The binder, a nanobody, covered a patch of a Hyphomicrobiales thioesterase made up of a helical face bearing charged side chains, an adjoining loop with exposed hydrophobic residues, and several neighbouring strands.

Target sequence: MDATRKFATMVTDDLIDGYGHMNMVHYLAAFSKAADLRLDASIRLSPDGSMTSGLVTAEARVAYKKEAMRGDNLLLTTWIADLDEKRVHVAQTMVRGDGTLLSTAEQLFLNFNLLSRRVEPFLPDVLAELGRGVEADSGKFDPGIVSRRMGISRIV

Starting nanobody sequence: EVQLLESGGGEVQPGGSLRLSCAASGSSISNYYMSWYRQAPGKQREWVSTIFSSGRTLYAESVKGRFTISRDNAKNTLYLQMSSLRAEDTAVYYCARTDYDVGNLGNVKTYWGQGTLVTVKP

All structures and rankings were computed predictions of the interface, and none was tested by experiment. Residues were numbered sequentially along each chain, without an antibody numbering scheme. Each candidate carried one or two replacements in the parent, meaning the best-ranked nanobody up to that point.

Y33N, in CDR1, ranked worse than the starting design. The tyrosine had rested against target M51. With asparagine, the complex could not be modelled with confidence, so the new contacts were unknown.

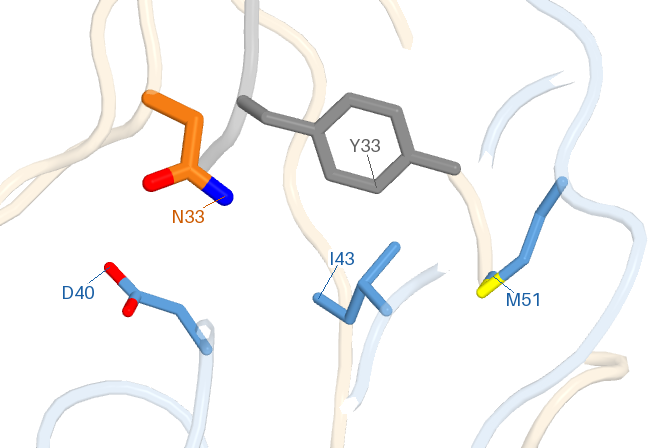
Y33N near target D40, I43 and M51, with the old side chain in gray, the new one in orange and target residues in blue. Dashes in these pictures mark polar contacts in a single prediction; only those that persist from model to model count as bonds in the text.

Y33V also ranked worse. Again no reliable binding arrangement emerged. Since neither a small polar nor a small hydrophobic residue stood in for tyrosine, the ring's reach toward target M51 may have mattered.

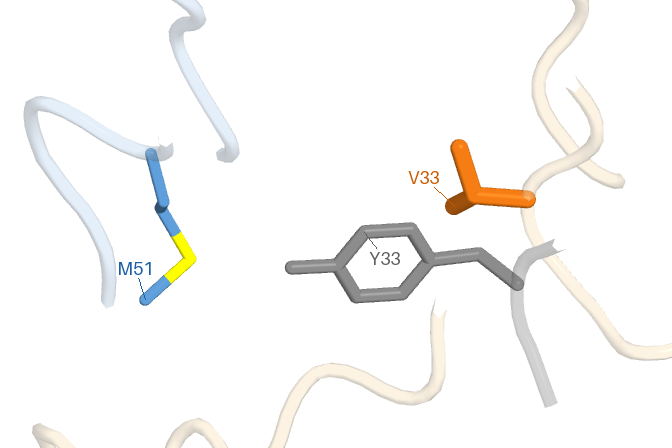
Y33V beside target M51.

The CDR2 replacement S53M ranked better and became the parent. Serine had only grazed the target helix, whereas methionine lay against K33, D36 and L37. The longer, nonpolar side chain probably covered this face more fully, outweighing the loss of a salt bridge from binder D101 to target K33 and of the contact between binder N31 and target F7.

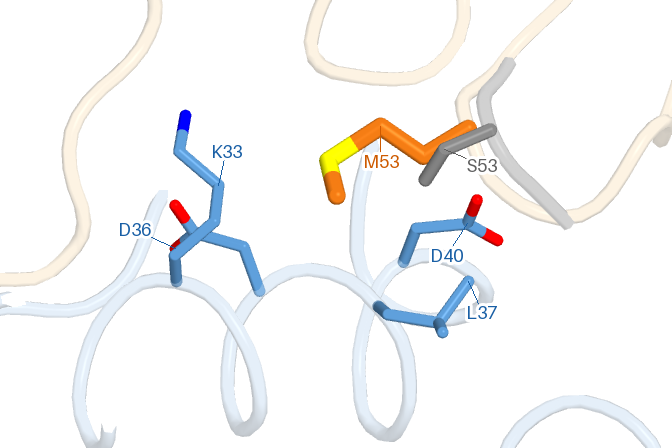
S53M with target K33, D36, L37 and D40.

F52K, one position earlier, ranked worse. Phenylalanine had packed against target I43 and L45. Lysine instead formed a salt bridge with target D40 and hydrogen bonds to the backbone of D40 and I43, but these apparently did not make up for the hydrophobic packing.

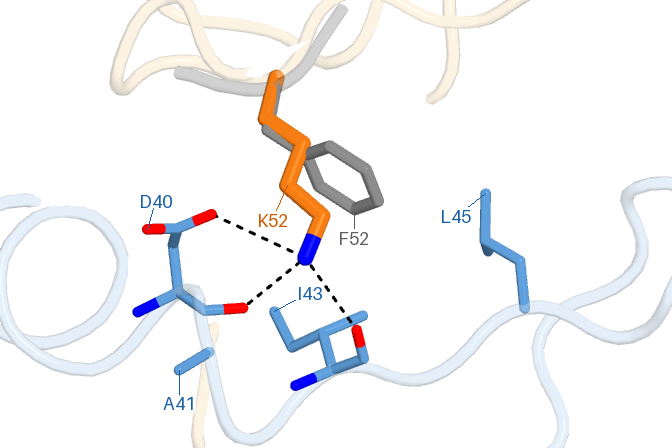
F52K with target D40, A41, I43 and L45.

With T50M in CDR2, the candidate ranked far worse. Both side chains touched target L45, but once methionine was present, binder F52 lost its own contact with that leucine. The added bulk may have crowded an already occupied site.

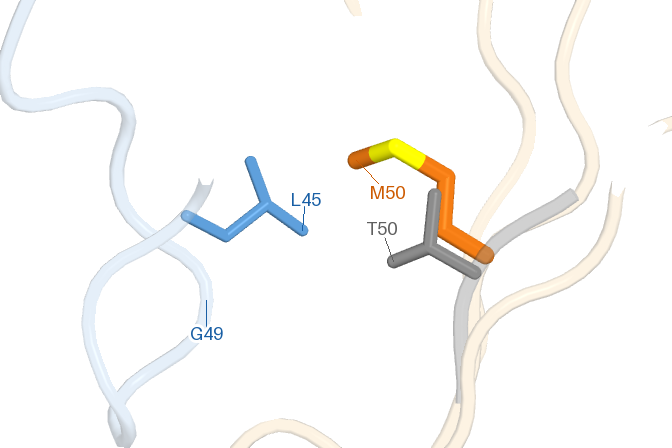
T50M near target L45 and G49.

R56V, also in CDR2, ranked worse. Arginine had formed a salt bridge with target D40 and hydrogen bonds to the backbone of D40 and I43, while valine made no lasting contact. Those bonds seemed worth more than any relief from repulsion by nearby target R44.

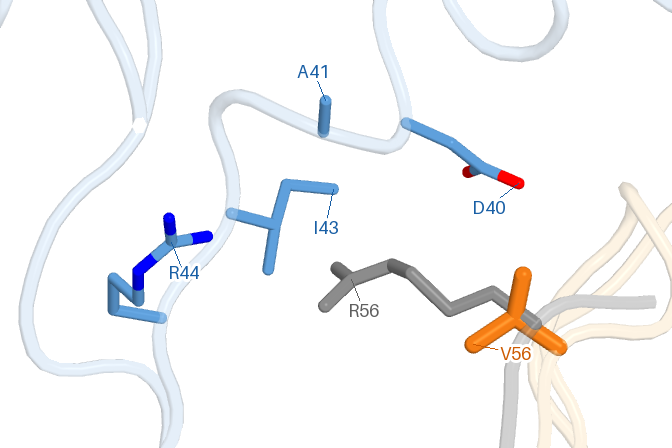
R56V with target D40, A41, I43 and R44.

The CDR3 pair D101S+L105P ranked better, and both replacements were carried forward. Serine removed a negative charge that had sat close to target D36, and itself hardly reached the target. Proline kept leucine's contacts with target G54, L55, V56 and L114, though not F112. Reduced repulsion was a plausible cause, but neither replacement was tested alone.

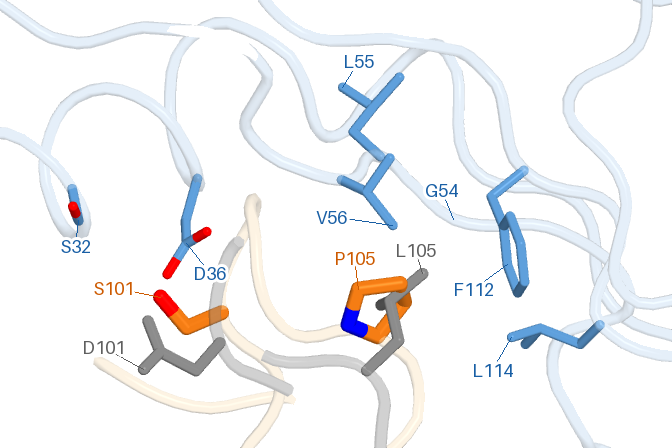
D101S+L105P with target S32, D36, G54, L55, V56, F112 and L114.

N31S, in CDR1, ranked about level with the parent and was not retained. Serine gave up the contact with target F7, which asparagine had regained in this parent, but kept the hydrogen bond from its own backbone to target K33. Asparagine's contact with the ring therefore seemed to contribute little.

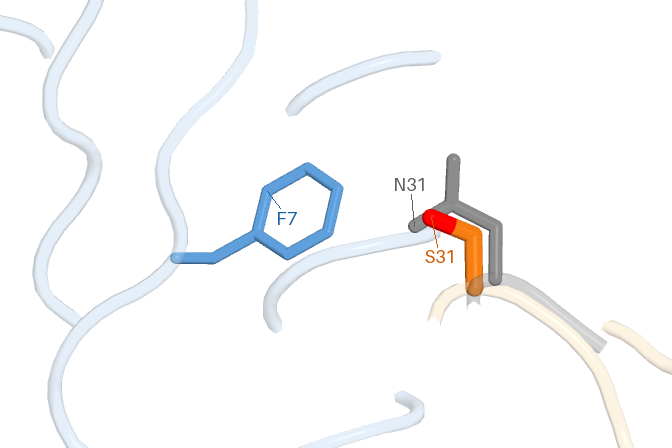
N31S beside target F7.

The candidate carrying F52S ranked far worse. A hydrogen bond to target D40 replaced the ring's packing against D40, I43 and L45, and neighbouring binder residues M53 and S54 lost their backbone hydrogen bonds to that aspartate. The ring may have both covered the target loop and held CDR2 in position.

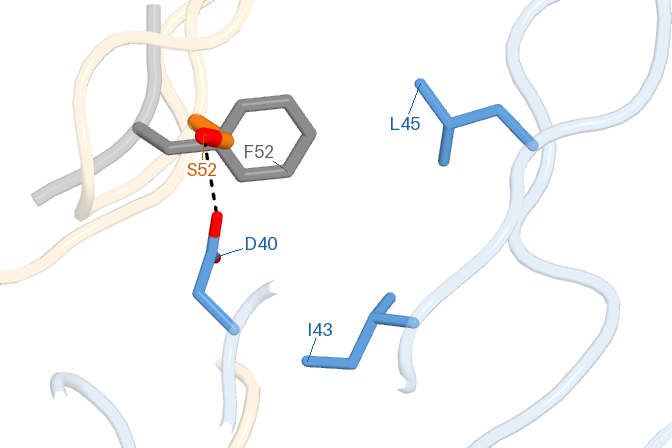
F52S with target D40, I43 and L45.

N31L ranked better and was kept. Leucine made the same contacts as asparagine, lying against target F7 and bonding to target K33 through its backbone, while binder S101 gained a hydrogen bond to target D36. A nonpolar side chain probably suited the aromatic ring better than either asparagine or serine had.

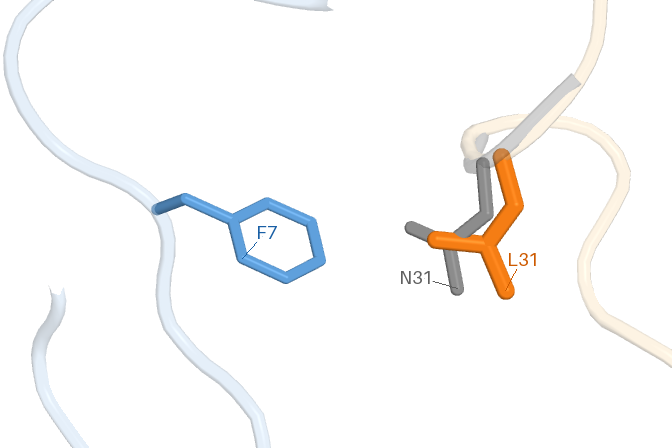
N31L beside target F7.

R56V was tried again on this new parent and again ranked worse. Valine offered no stable substitute for arginine's bonds to target D40 and I43, or for its additional packing against target A41. It was presumably too short, and its side chain could not donate hydrogen bonds.

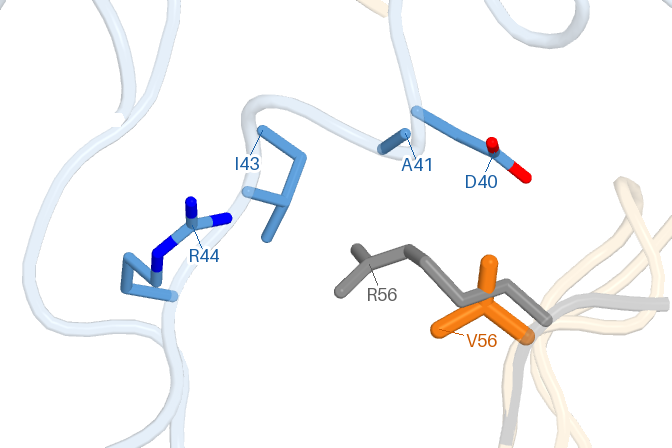
R56V near target D40, A41, I43 and R44.

Together, L58F+Y100A ranked worse. In CDR2, phenylalanine touched target L45 just as leucine had. In CDR3, tyrosine had packed against target M51 and G54 and hydrogen-bonded to the backbone of L55, whereas alanine merely brushed M51. Losing the tyrosine looked the likelier cause, although the two effects could not be separated.

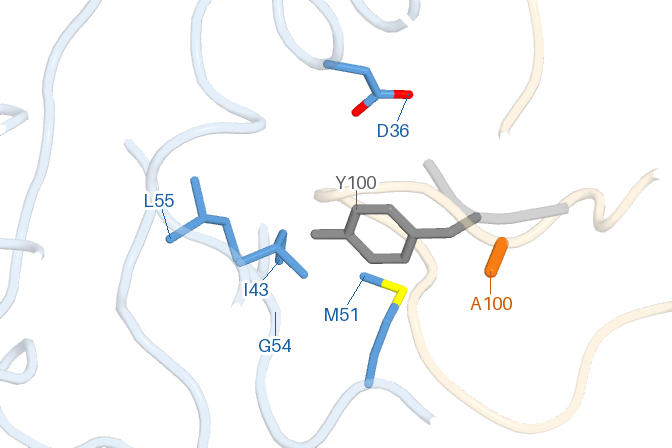
Y100A with target D36, I43, M51, G54 and L55.

Y100F, which removed only the hydroxyl group, ranked worse as well. The ring still packed against the target, at I43 and M51, but the hydrogen bond to the backbone of target L55 disappeared, as did the bond from binder S101 to target D36. This suggested that the hydroxyl had value beyond the ring's bulk.

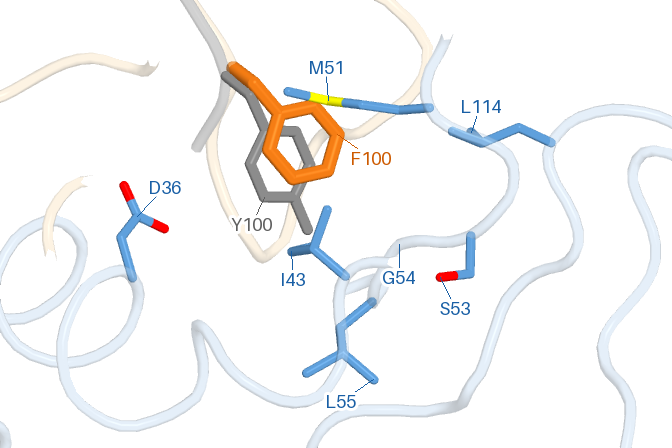
Y100F among target residues including D36, I43, M51, G54 and L55.

P105N ranked better and gave the next parent. Proline's packing against target G54, L55, V56 and L114 gave way to a hydrogen bond from the asparagine backbone to target R117. Other CDR3 contacts shifted too: binder V102 formed a backbone-to-backbone bond with target T57, while binder G103 lost one with target L55. Because the new bonds came from the binder's main chain, the benefit may have lain in a loop shape that proline had hindered.

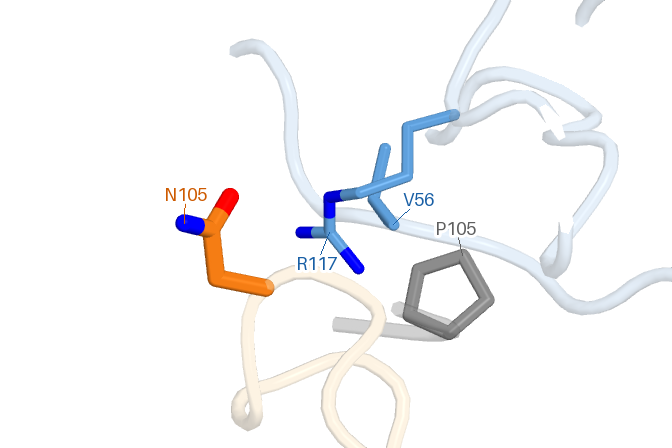
P105N with target V56 and R117, the old binder superimposed on the new pose.

F52P ranked far worse than this parent. Proline still touched target D40 but no longer reached I43 or L45, and binder framework residue W47 also lost contact with target L45. As with lysine and serine, lost hydrophobic cover was the likely cost, perhaps compounded by backbone strain.

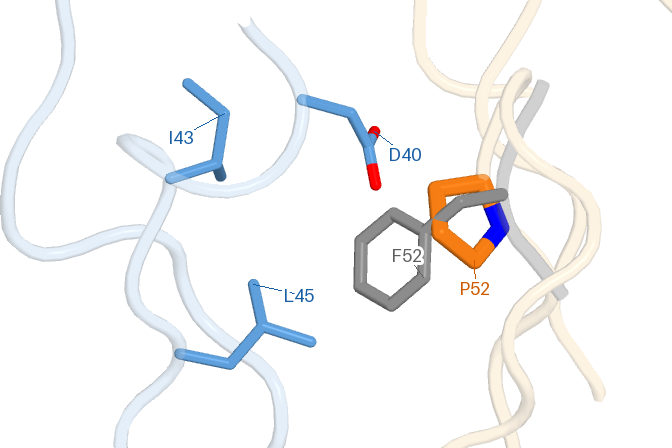
F52P with target D40, I43 and L45.

The combination S54E+V108E ranked far worse. In CDR2, serine had hydrogen-bonded to target D40. Glutamate reached target T4 but placed a negative charge beside D40, and the salt bridge from binder R56 was lost. In CDR3, position 108 stayed at the fringe, skimming target L114 before and M51 after. Repulsion at target D40 was the more evident explanation, though neither replacement was isolated.

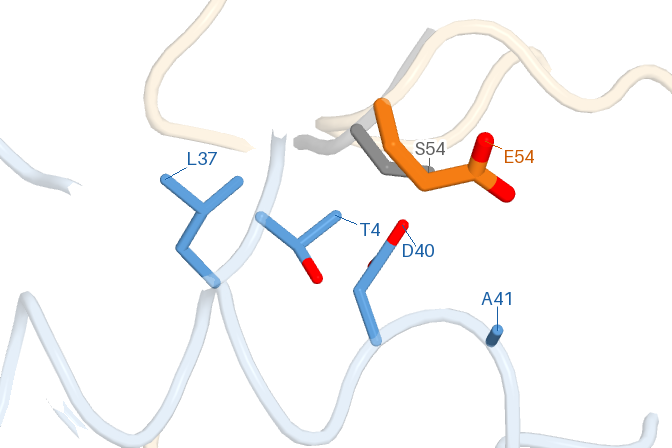
S54E with target T4, L37, D40 and A41.

V102Y, in CDR3, ranked far worse. Like valine, tyrosine packed against target L55 and F109 and bonded to T57 through its backbone. It added packing against target A35, D36 and L39 but lost the S32 contact and the backbone bond to D36. These changes alone did not explain so large a drop. The ring may have displaced the loop, since binder Y100 and G106 lost backbone bonds to target K33 and R117, respectively.

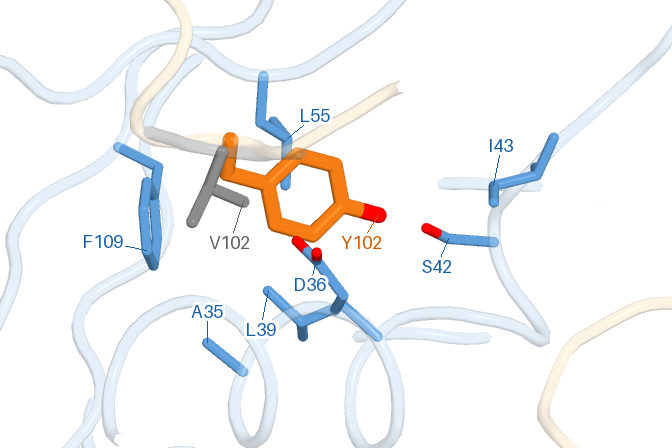
V102Y among target residues including A35, D36, L39, L55 and F109.

The best design overall carried N31L+S53M+D101S+L105N, with position 105 changed by way of proline. It ranked far better than the starting nanobody, and its interface was predicted with confidence.

Final nanobody sequence: EVQLLESGGGEVQPGGSLRLSCAASGSSISLYYMSWYRQAPGKQREWVSTIFMSGRTLYAESVKGRFTISRDNAKNTLYLQMSSLRAEDTAVYYCARTDYSVGNNGNVKTYWGQGTLVTVKP

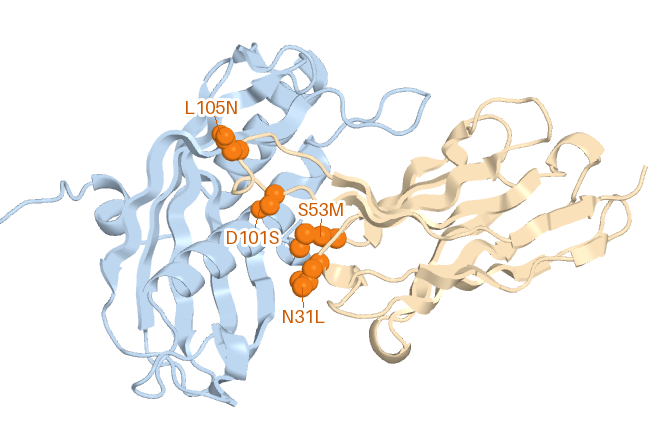
The final complex, with the target in pale blue, the binder in pale orange and side chains that differ from the start as orange spheres.

Taken together, the predictions favored hydrophobic cover of the target loop at I43, L45 and M51, supplied by the binder's aromatic Y33, F52 and Y100 and flanked by W47, T50 and L58. At binder position 100 they preferred tyrosine, whose hydroxyl could bond to the backbone of target L55. They also favored nonpolar side chains at binder positions 31 and 53, facing target F7 and the helix, and the hydrogen-bond donors S54 and R56 around target D40. In CDR3, the preferred arrangement had neutral serine at 101, compact valine at 102 and asparagine at 105, with backbone bonds to target T57 and R117.

The predictions disfavored replacing those aromatic residues, even in exchange for new polar bonds, as well as shortening binder R56 or adding bulk at binder positions 50 and 102. Acidic side chains near target D36 and D40 also appeared best avoided, although that inference rested on paired replacements.